# Shaping a minibinder around a tyrosine on a Vibrio ribosomal subunit interface protein

A tyrosine in a loop, followed directly by an arginine and a leucine, marks this site on the ribosomal subunit interface protein of Vibrio. The binder was a helical miniprotein of 76 residues. Nothing here was measured: every structure and every outcome is a computed prediction.

Target sequence: MQITSMHVDITPSMKTLIEEKFAHIQGHFHSIDQEKCHIIYHESYRLFEVELTVHLDHEQLFTKKSNATFAIALQEATQAVLHSLEKHKTKLSTKHQNHHHNEPM

Starting binder: SEEEAVEELTPYLEKIMAKAKEEEGEYNEAALDKIRVAVPELLKKRPPDPGEEEKEYKVNGILIDKMEAMIKAANQ

Structure prediction before any mutation:
């Protein structure tokens, strides 16, 4: 797990929250081998931007969310990456079903 | 334009501000935080064209600056 930031210092409470979100993600998806979190504060826009990158099965899933607080931006990014991981899992299952369909049971 | 979006959204910003003041009793930091959280949610209801997300970010900054200016004027 890698945590980086720009224009904001990562506090211990932020690190704990990020670690909790990654533990939650890993609890649902066992094939994850790398997780990255990049946090940017945009003072002119008054927004935090949270980027999550998840590596699995030779693929990379990326999500980016912005919100007024770090906690909300992180929650939204977590939900988006979980949704992307579920779509990836469903796409893989559909591919297997199509292959199995060519040879009926 | 950003200016047109800000003008269109100003009445909604005023409603958000009025609600936050009613809940907190005054424009204290808790009320300002409620407004800061509500503005991005308002903007998500009109997502930008692909490749124009920076416009939405700029509008957010302008609306928050406007909110702060309006509160400062009201305290004068």
């Amino acid at each position: 797990m890698q945590i980086t930031s720009m224009h904001v210092d990562i506090t211990p409470s932020m690190k704990t929250l990020i670690e909790e979100k990654f533990a939650h993600i890993q609890g649902h998806f066992h094939s994850i081998d790398q997780e990255k979190c990049h946090i940017i504060y945009h003072e002119s826009y008054r927004l935090f931007e949270v980027e999550l990158t998840v590596h699995l099965d030779h693929e990379q899933l990326f999500t980016k969310k912005s919100n007024a607080t770090f906690a909300i931006a992180l929650q939204e990014a977590t939900q988006a990456v979980l949704h992307s991981l579920e779509k990836h899992k469903t796409k893989l299952s559909t591919k297997h079903q199509n292959h199995h369909h060519n040879e009926p049971m | 334009s950003e200016e047109e979006a800000v003008e269109e959204l100003t009445p909604y910003l005023e409603k958000i501000m009025a609600k936050a003041k009613e809940e907190e009793g005054e424009y204290n930091e808790a009320a300002l935080d409620k407004i800061r959280v509500a503005v991005p949610e308002l903007l998500k209801k009109r997502p930008p064209d692909p490749g124009e997300e920076e416009k939405e970010y700029k509008v957010n900054g302008i609306l928050i600056d406007k909110m702060e200016a309006m509160i400062k004027a009201a305290n004068q």

The binder's third helix lay against the target's Tyr45, Arg46 and Leu47, while its second helix reached Leu47 and the target's helical residues Ile72 and Glu76. Each round changed the running best, initially the starting design. Changed residues always belong to the binder.

## Round 1: aspartate in place of Pro40, alanine in place of Lys44, arginine in place of Glu54

Compared with the starting design, this variant was predicted to bind worse. Pro40 had packed against target Leu47, Lys44 had formed a salt bridge with target Glu76, and Glu54 had hydrogen-bonded to target Tyr45. The variant could not be placed reliably, but alanine cannot form a salt bridge, and aspartate probably suits a leucine neighbour poorly.

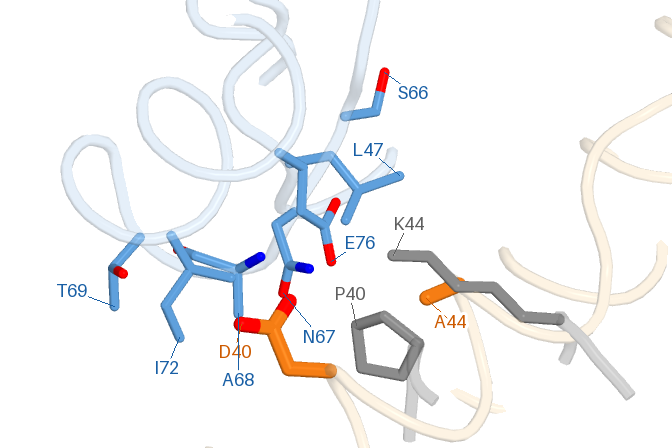
Aspartate 40 and alanine 44 on the earlier pose near target Leu47 and Glu76, with old side chains gray, new ones orange and target residues blue. Dashes in these pictures mark polar contacts in a single prediction; the text goes by what most predictions agree on, which may be fewer bonds.

## Round 2: lysine in place of Arg36, alanine in place of Pro40

The prediction marked this pair as affinity-enhancing, and it became the running best. In the second helix, Lys36 grazed target Ala68 as arginine had, while Ala40 only brushed target Leu47, Asn67 and Ala68. The binder's Tyr57 lost its hydrogen bond to target Ser66. These contacts do not explain the gain, although alanine generally suits a helix better than proline.

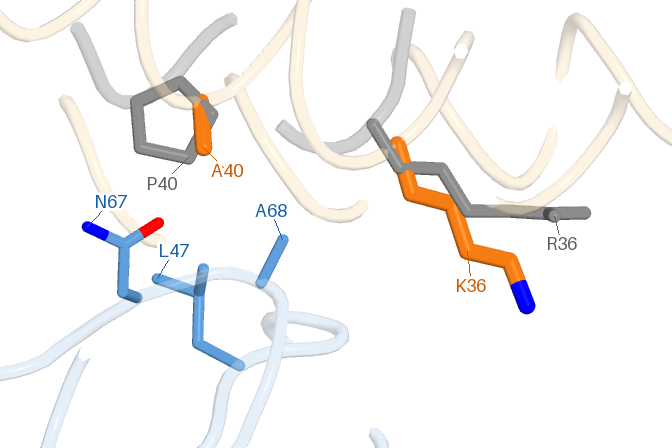
Alanine 40 and lysine 36 beside target Leu47, Asn67 and Ala68.

## Round 3: phenylalanine in place of Val37, arginine in place of Glu68

What happened to predicted binding was that it fell sharply. Val37 had packed against target Ile72, and Glu68, in the third helix, had paired with target Arg46. No dependable pose emerged. The ring may have been too bulky, and the charge reversal would set arginine against arginine.

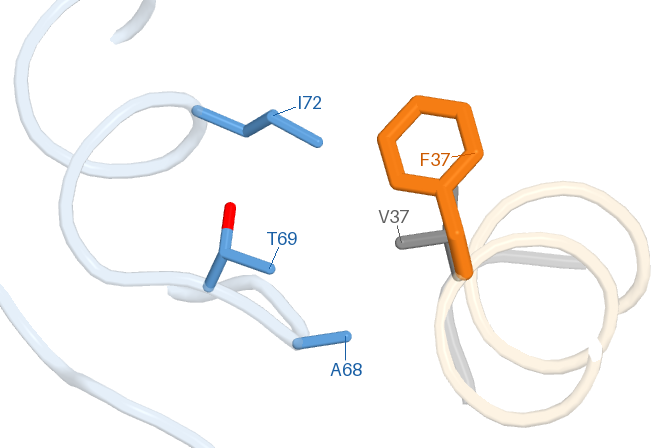
Phenylalanine 37 overlaid on the earlier pose near target Thr69 and Ile72.

## Round 4: leucine in place of Tyr57, aspartate in place of Asn60

These changes were expected to leave the binder far less potent than the running best. Tyr57 had rested against target Tyr45, Leu47 and Ser66, while Asn60 had touched Leu47 and hydrogen-bonded to the Tyr45 backbone. The new arrangement was uncertain. Leucine offers less surface than tyrosine, and aspartate lacks asparagine's side-chain hydrogen-bond donor, so either could have mattered.

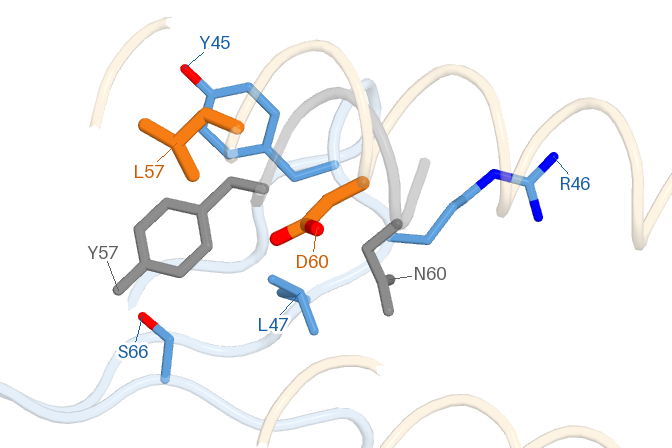
Leucine 57 and aspartate 60 on the earlier pose near target Tyr45, Leu47 and Ser66.

## Round 5: phenylalanine in place of Lys58, glutamine in place of Asn60

Under these changes, computed affinity dropped steeply, and the complex could not be modelled with confidence. Lys58 had packed against target Tyr45, as lysine's flexible carbon chain readily can. A rigid ring may fit differently, and glutamine's extra carbon may have pushed the amide out of register with the target backbone.

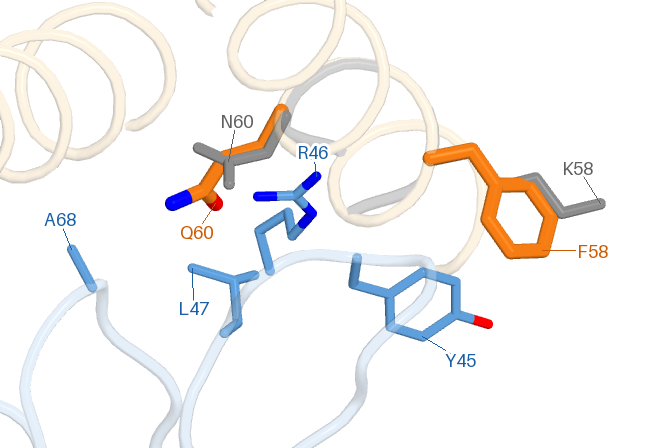
Glutamine 60 and phenylalanine 58 on the earlier pose near target Tyr45 and Leu47.

## Round 6: arginine in place of Lys36, phenylalanine in place of Pro47, alanine in place of Glu56

Against the running best, this variant was predicted to be far better, and it was carried forward. The restored Arg36 still only grazed target Ala68. Neither position 47, in a binder loop, nor position 56, in the third helix, touched the target steadily before or after, and the binder's Glu54 lost its hydrogen bond to target Tyr45. The contacts leave the gain unexplained; an effect on the binder's own fold is one possibility.

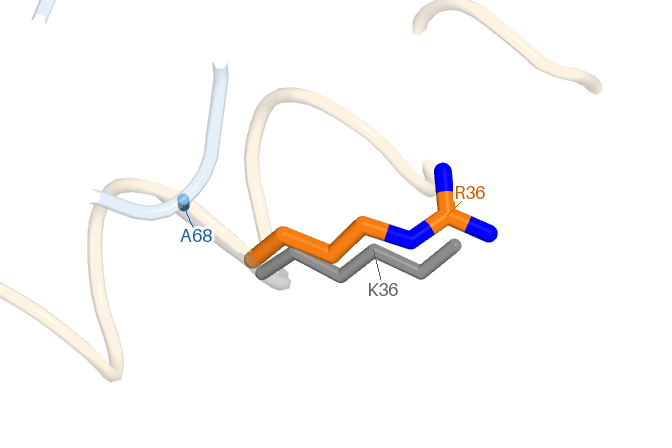
Arginine 36 beside target Ala68.

## Round 7: lysine in place of Arg36, valine in place of Tyr57, serine in place of Gly61

This set was computed to be strongly affinity-reducing and gave no trustworthy pose. Position 36 had been peripheral, but valine has little of Tyr57's reach. Gly61 had made a backbone-to-backbone hydrogen bond with target Tyr45, a close approach that even a small side chain might obstruct.

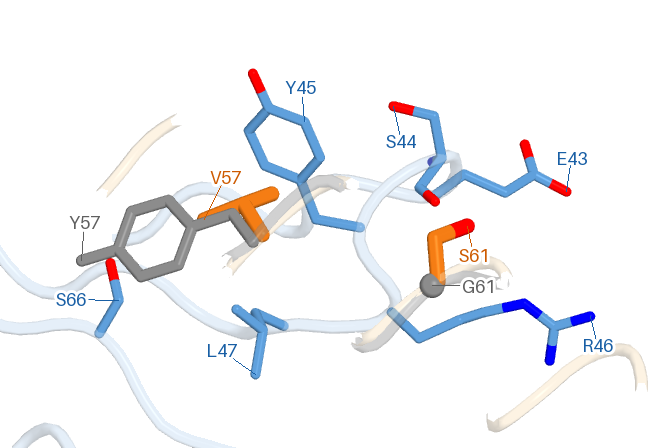
Valine 57 and serine 61 on the earlier pose near target Tyr45, Leu47 and Ser66.

## Round 8: lysine in place of Ala18, glutamate in place of Lys55, alanine in place of Gly61

Predicted binding went down a long way, and the binder's placement became unclear. Ala18, in the first helix, and Lys55, in the third, had no steady target contact. Suspicion therefore falls on the methyl group added at 61, beside target Tyr45, although the other changes could have disturbed the fold.

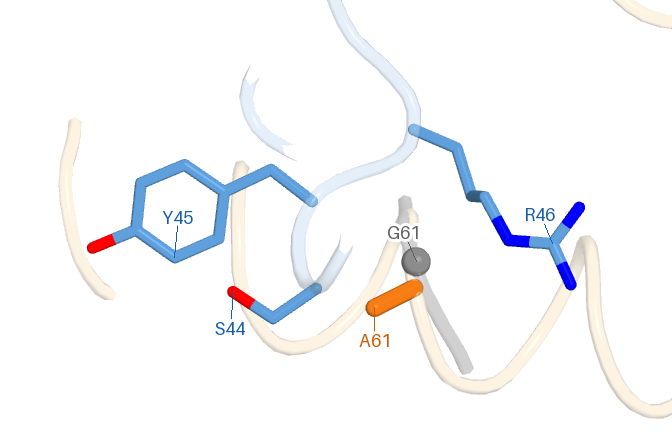
Alanine 61 on the earlier pose near target Ser44, Tyr45 and Arg46.

## Round 9: glutamine in place of Glu54, phenylalanine in place of Asp65, tyrosine in place of Glu68

The modelling suggested a much less potent binder, with no settled pose. Glu54 had only skimmed target Tyr45, but Asp65 and Glu68, a helical turn apart, had both formed salt bridges with target Arg46. Aromatic rings can stack against arginine, yet cannot balance its charge, which plausibly explains the loss.

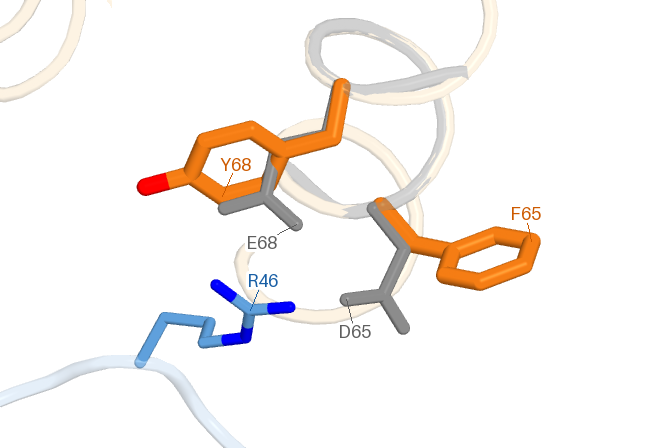
Tyrosine 68 and phenylalanine 65 on the earlier pose near target Arg46.

## Round 10: phenylalanine in place of Ala40, proline in place of Tyr57

With this pair, expected affinity went down heavily, and the new contacts could not be established. Ala40 had made only glancing contact around target Leu47. Proline at 57 would remove the ring lying on target Tyr45 and could distort the third helix, making it the likelier cause.

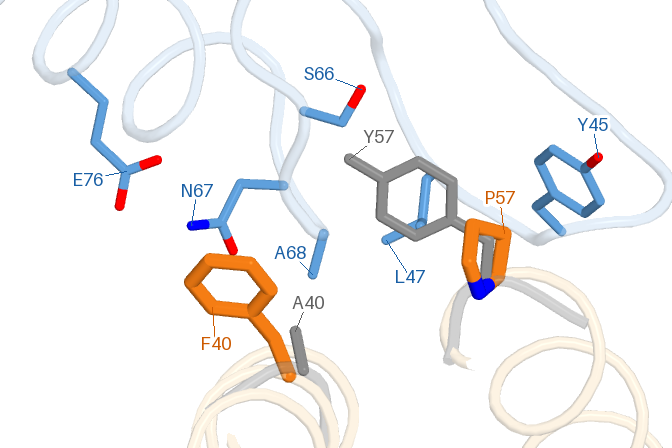
Phenylalanine 40 and proline 57 on the earlier pose near target Tyr45, Leu47 and Asn67.

## Round 11: arginine in place of Glu54, aspartate in place of Asn60

This variant was predicted to be far worse than the running best, and its position on the target was unresolved. Given Glu54's faint contact with target Tyr45, the likelier problem was losing the Asn60 amide that bonded to that residue's backbone. However, arginine at 54 had also appeared in round 1's loss.

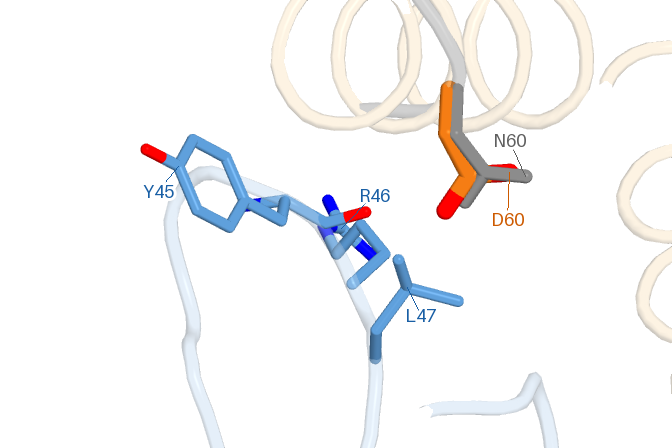
Aspartate 60 on the earlier pose near target Tyr45, Arg46 and Leu47.

## Round 12: serine in place of Tyr57, isoleucine in place of Gly61

The calculation classed these changes as severely affinity-reducing and found no convincing complex. Serine would leave much of Tyr57's packing space empty, while isoleucine would add branched bulk where Gly61 had met the backbone of target Tyr45.

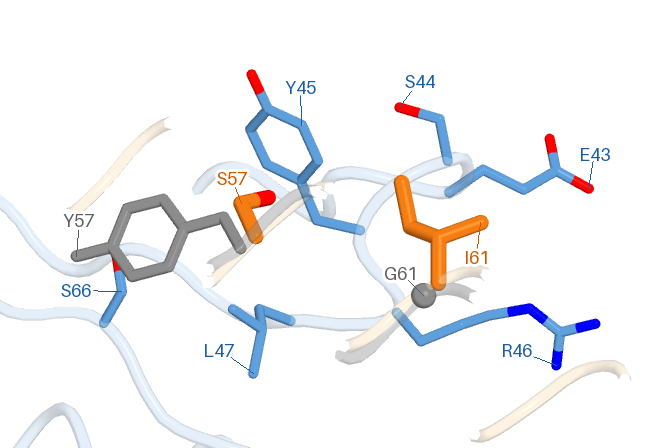
Serine 57 and isoleucine 61 on the earlier pose near target Tyr45, Leu47 and Ser66.

## Round 13: phenylalanine in place of Ala40, isoleucine in place of Tyr57, alanine in place of Lys58

What predicted binding did here was fall markedly. Phe40 packed against target Leu47 and Asn67, which alanine had only brushed. Ile57 kept target Tyr45 and Leu47 but missed Ser66, Ala58 lost steady contact with Tyr45, and the binder's Gly61 lost its backbone hydrogen bond. The loosened hold around Tyr45 apparently outweighed any added packing.

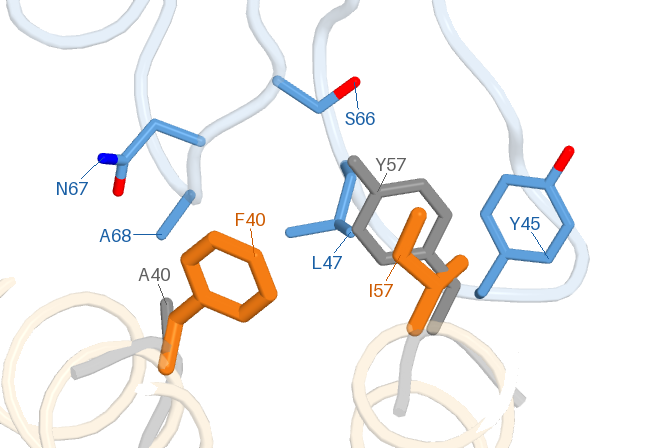
Isoleucine 57 and phenylalanine 40 beside target Tyr45, Leu47, Ser66 and Asn67.

## Round 14: isoleucine in place of Val37, arginine in place of Lys58

This pair was predicted to render the binder far less potent, with no credible pose. Both changes conserved the chemistry but enlarged the side chain, one facing target Ile72 and the other target Tyr45. A tight fit at either position is possible, but the old contacts hardly explain so large a loss.

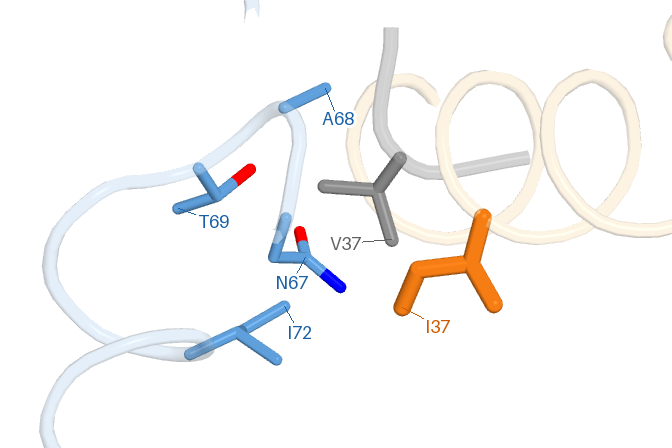
Isoleucine 37 near target Ala68, Thr69 and Ile72.

## Round 15: methionine in place of Val37, glutamate in place of Asp65

Under this pair, modelled affinity fell substantially, and the binding geometry was left in doubt. Methionine preserved the nonpolar character facing target Ile72, and glutamate preserved the charge facing target Arg46. Both are longer than the originals, suggesting that reach mattered at one position or both.

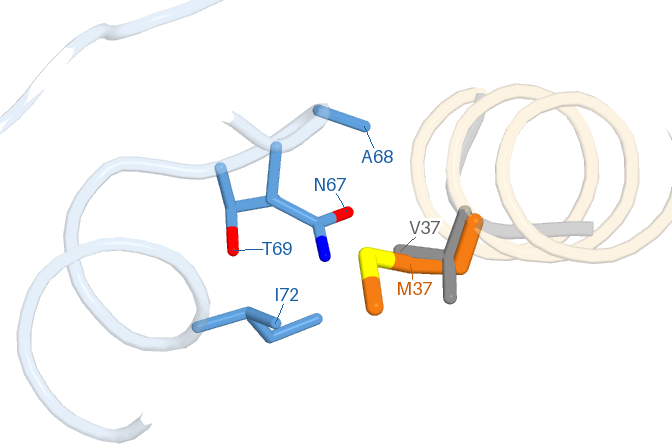
Methionine 37 on the earlier pose near target Thr69 and Ile72.

## Round 16: isoleucine in place of Arg36, phenylalanine in place of Tyr57

Relative to the running best, the prediction was far worse, and no pose was well supported. Arg36 had merely skimmed target Ala68, and phenylalanine removed only Tyr57's hydroxyl. Since the hydrogen bond to target Ser66 had already gone in round 2, the contacts offer no clear reason.

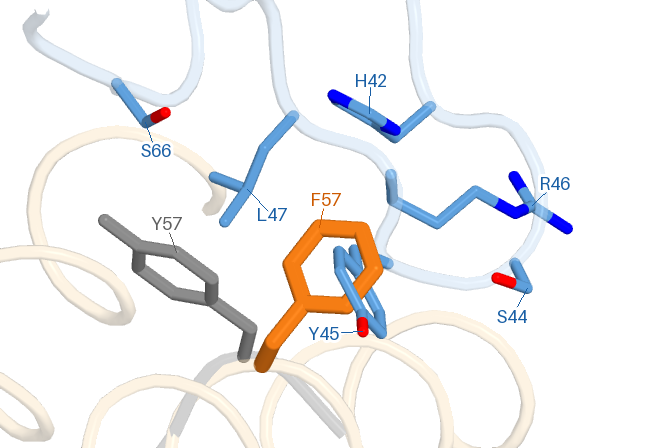
Phenylalanine 57 on the earlier pose near target Tyr45, Leu47 and Ser66.

## Round 17: tyrosine in place of Ala40, tryptophan in place of Tyr57

These changes were computed to reduce affinity greatly. Tyr40 packed against target Leu47, Ser66 and Asn67 and hydrogen-bonded to the Ser66 backbone. Trp57 kept target Tyr45 and Leu47 but traded Ser66 for His42, and the binder's Lys44 lost its salt bridge to target Glu76. The larger rings may have shifted the binder; added contacts did not ensure a better design.

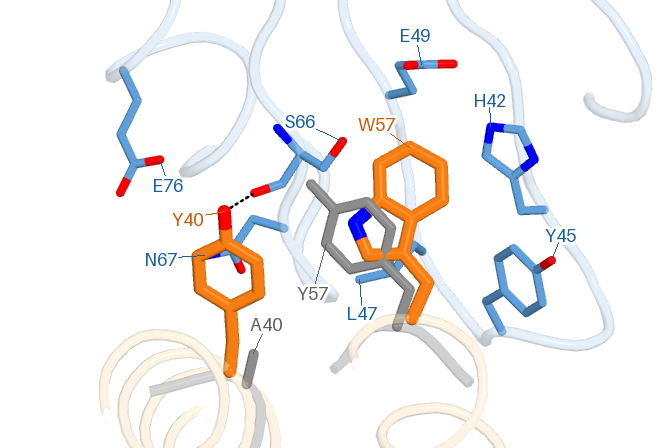
Tryptophan 57 and tyrosine 40 beside target His42, Tyr45, Leu47, Ser66 and Asn67.

## Round 18: methionine in place of Glu41, tryptophan in place of Ile64, arginine in place of Asp65

Predicted binding declined sharply, and the variant could not be positioned with any certainty. Methionine removed a like charge near target Glu76, which might have helped. However, tryptophan added bulk where Ile64 had packed against target Arg46, and arginine at 65 would turn attraction to Arg46 into repulsion.

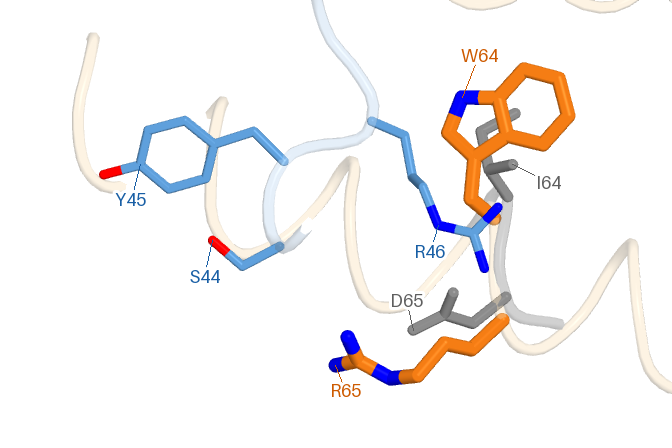
Tryptophan 64 and arginine 65 on the earlier pose near target Tyr45 and Arg46.

## Round 19: phenylalanine in place of Ala40, arginine in place of Ile62

This pair was predicted to make the binder more potent, and it became the running best. Phe40 packed against target Leu47 and Asn67, where alanine had scarcely reached, while the binder's Asn60 stopped packing on Leu47. Position 62, in the third helix, had no steady target contact either way. Unlike in rounds 10 and 13, Phe40 came with Tyr57 intact. Its packing plausibly helped, though Arg62 may have contributed.

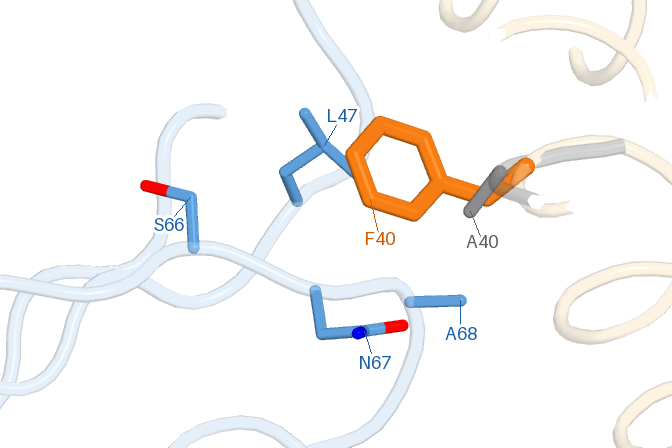
Phenylalanine 40 beside target Leu47, Ser66, Asn67 and Ala68.

## The resulting design and what the target wants

The round 19 design was best overall, predicted to be far better than the start and to form a well-defined interface. It carried Phe40, Phe47, Ala56 and Arg62.

Final binder: SEEEAVEELTPYLEKIMAKAKEEEGEYNEAALDKIRVAVFELLKKRFPDPGEEEKAYKVNGRLIDKMEAMIKAANQ

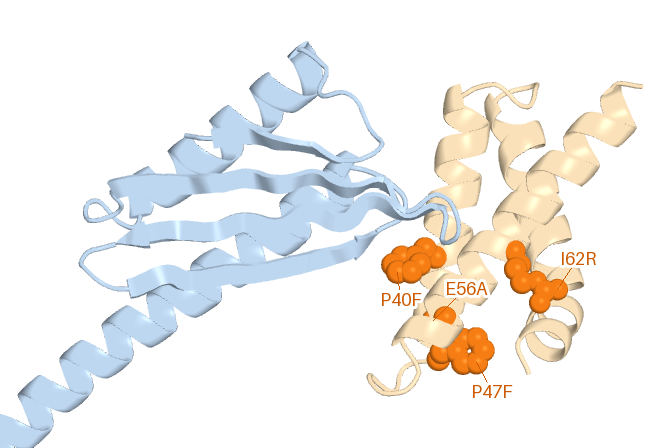
The final complex, with the target pale blue, the binder pale orange and side chains that differ from the start as orange spheres.

The predictions favor a close fit around target Tyr45. On the binder, that means tyrosine at 57, spanning target Tyr45, Leu47 and Ser66; lysine at 58, lying against Tyr45; and asparagine at 60 and glycine at 61, hydrogen-bonding to its backbone. For target Arg46, they favor packing from binder Ile64 and negative charge from Asp65 and Glu68.

Along the second helix, they favor a compact valine at 37 against target Ile72, lysine at 44 opposite target Glu76, and, with Tyr57 retained, phenylalanine at 40 over target Leu47 and Asn67.

They argue against replacing Tyr57 or Asn60, adding a side chain at 61, enlarging Val37, or removing or reversing the charges facing Arg46. Because every round combined changes, each of these preferences remains an inference.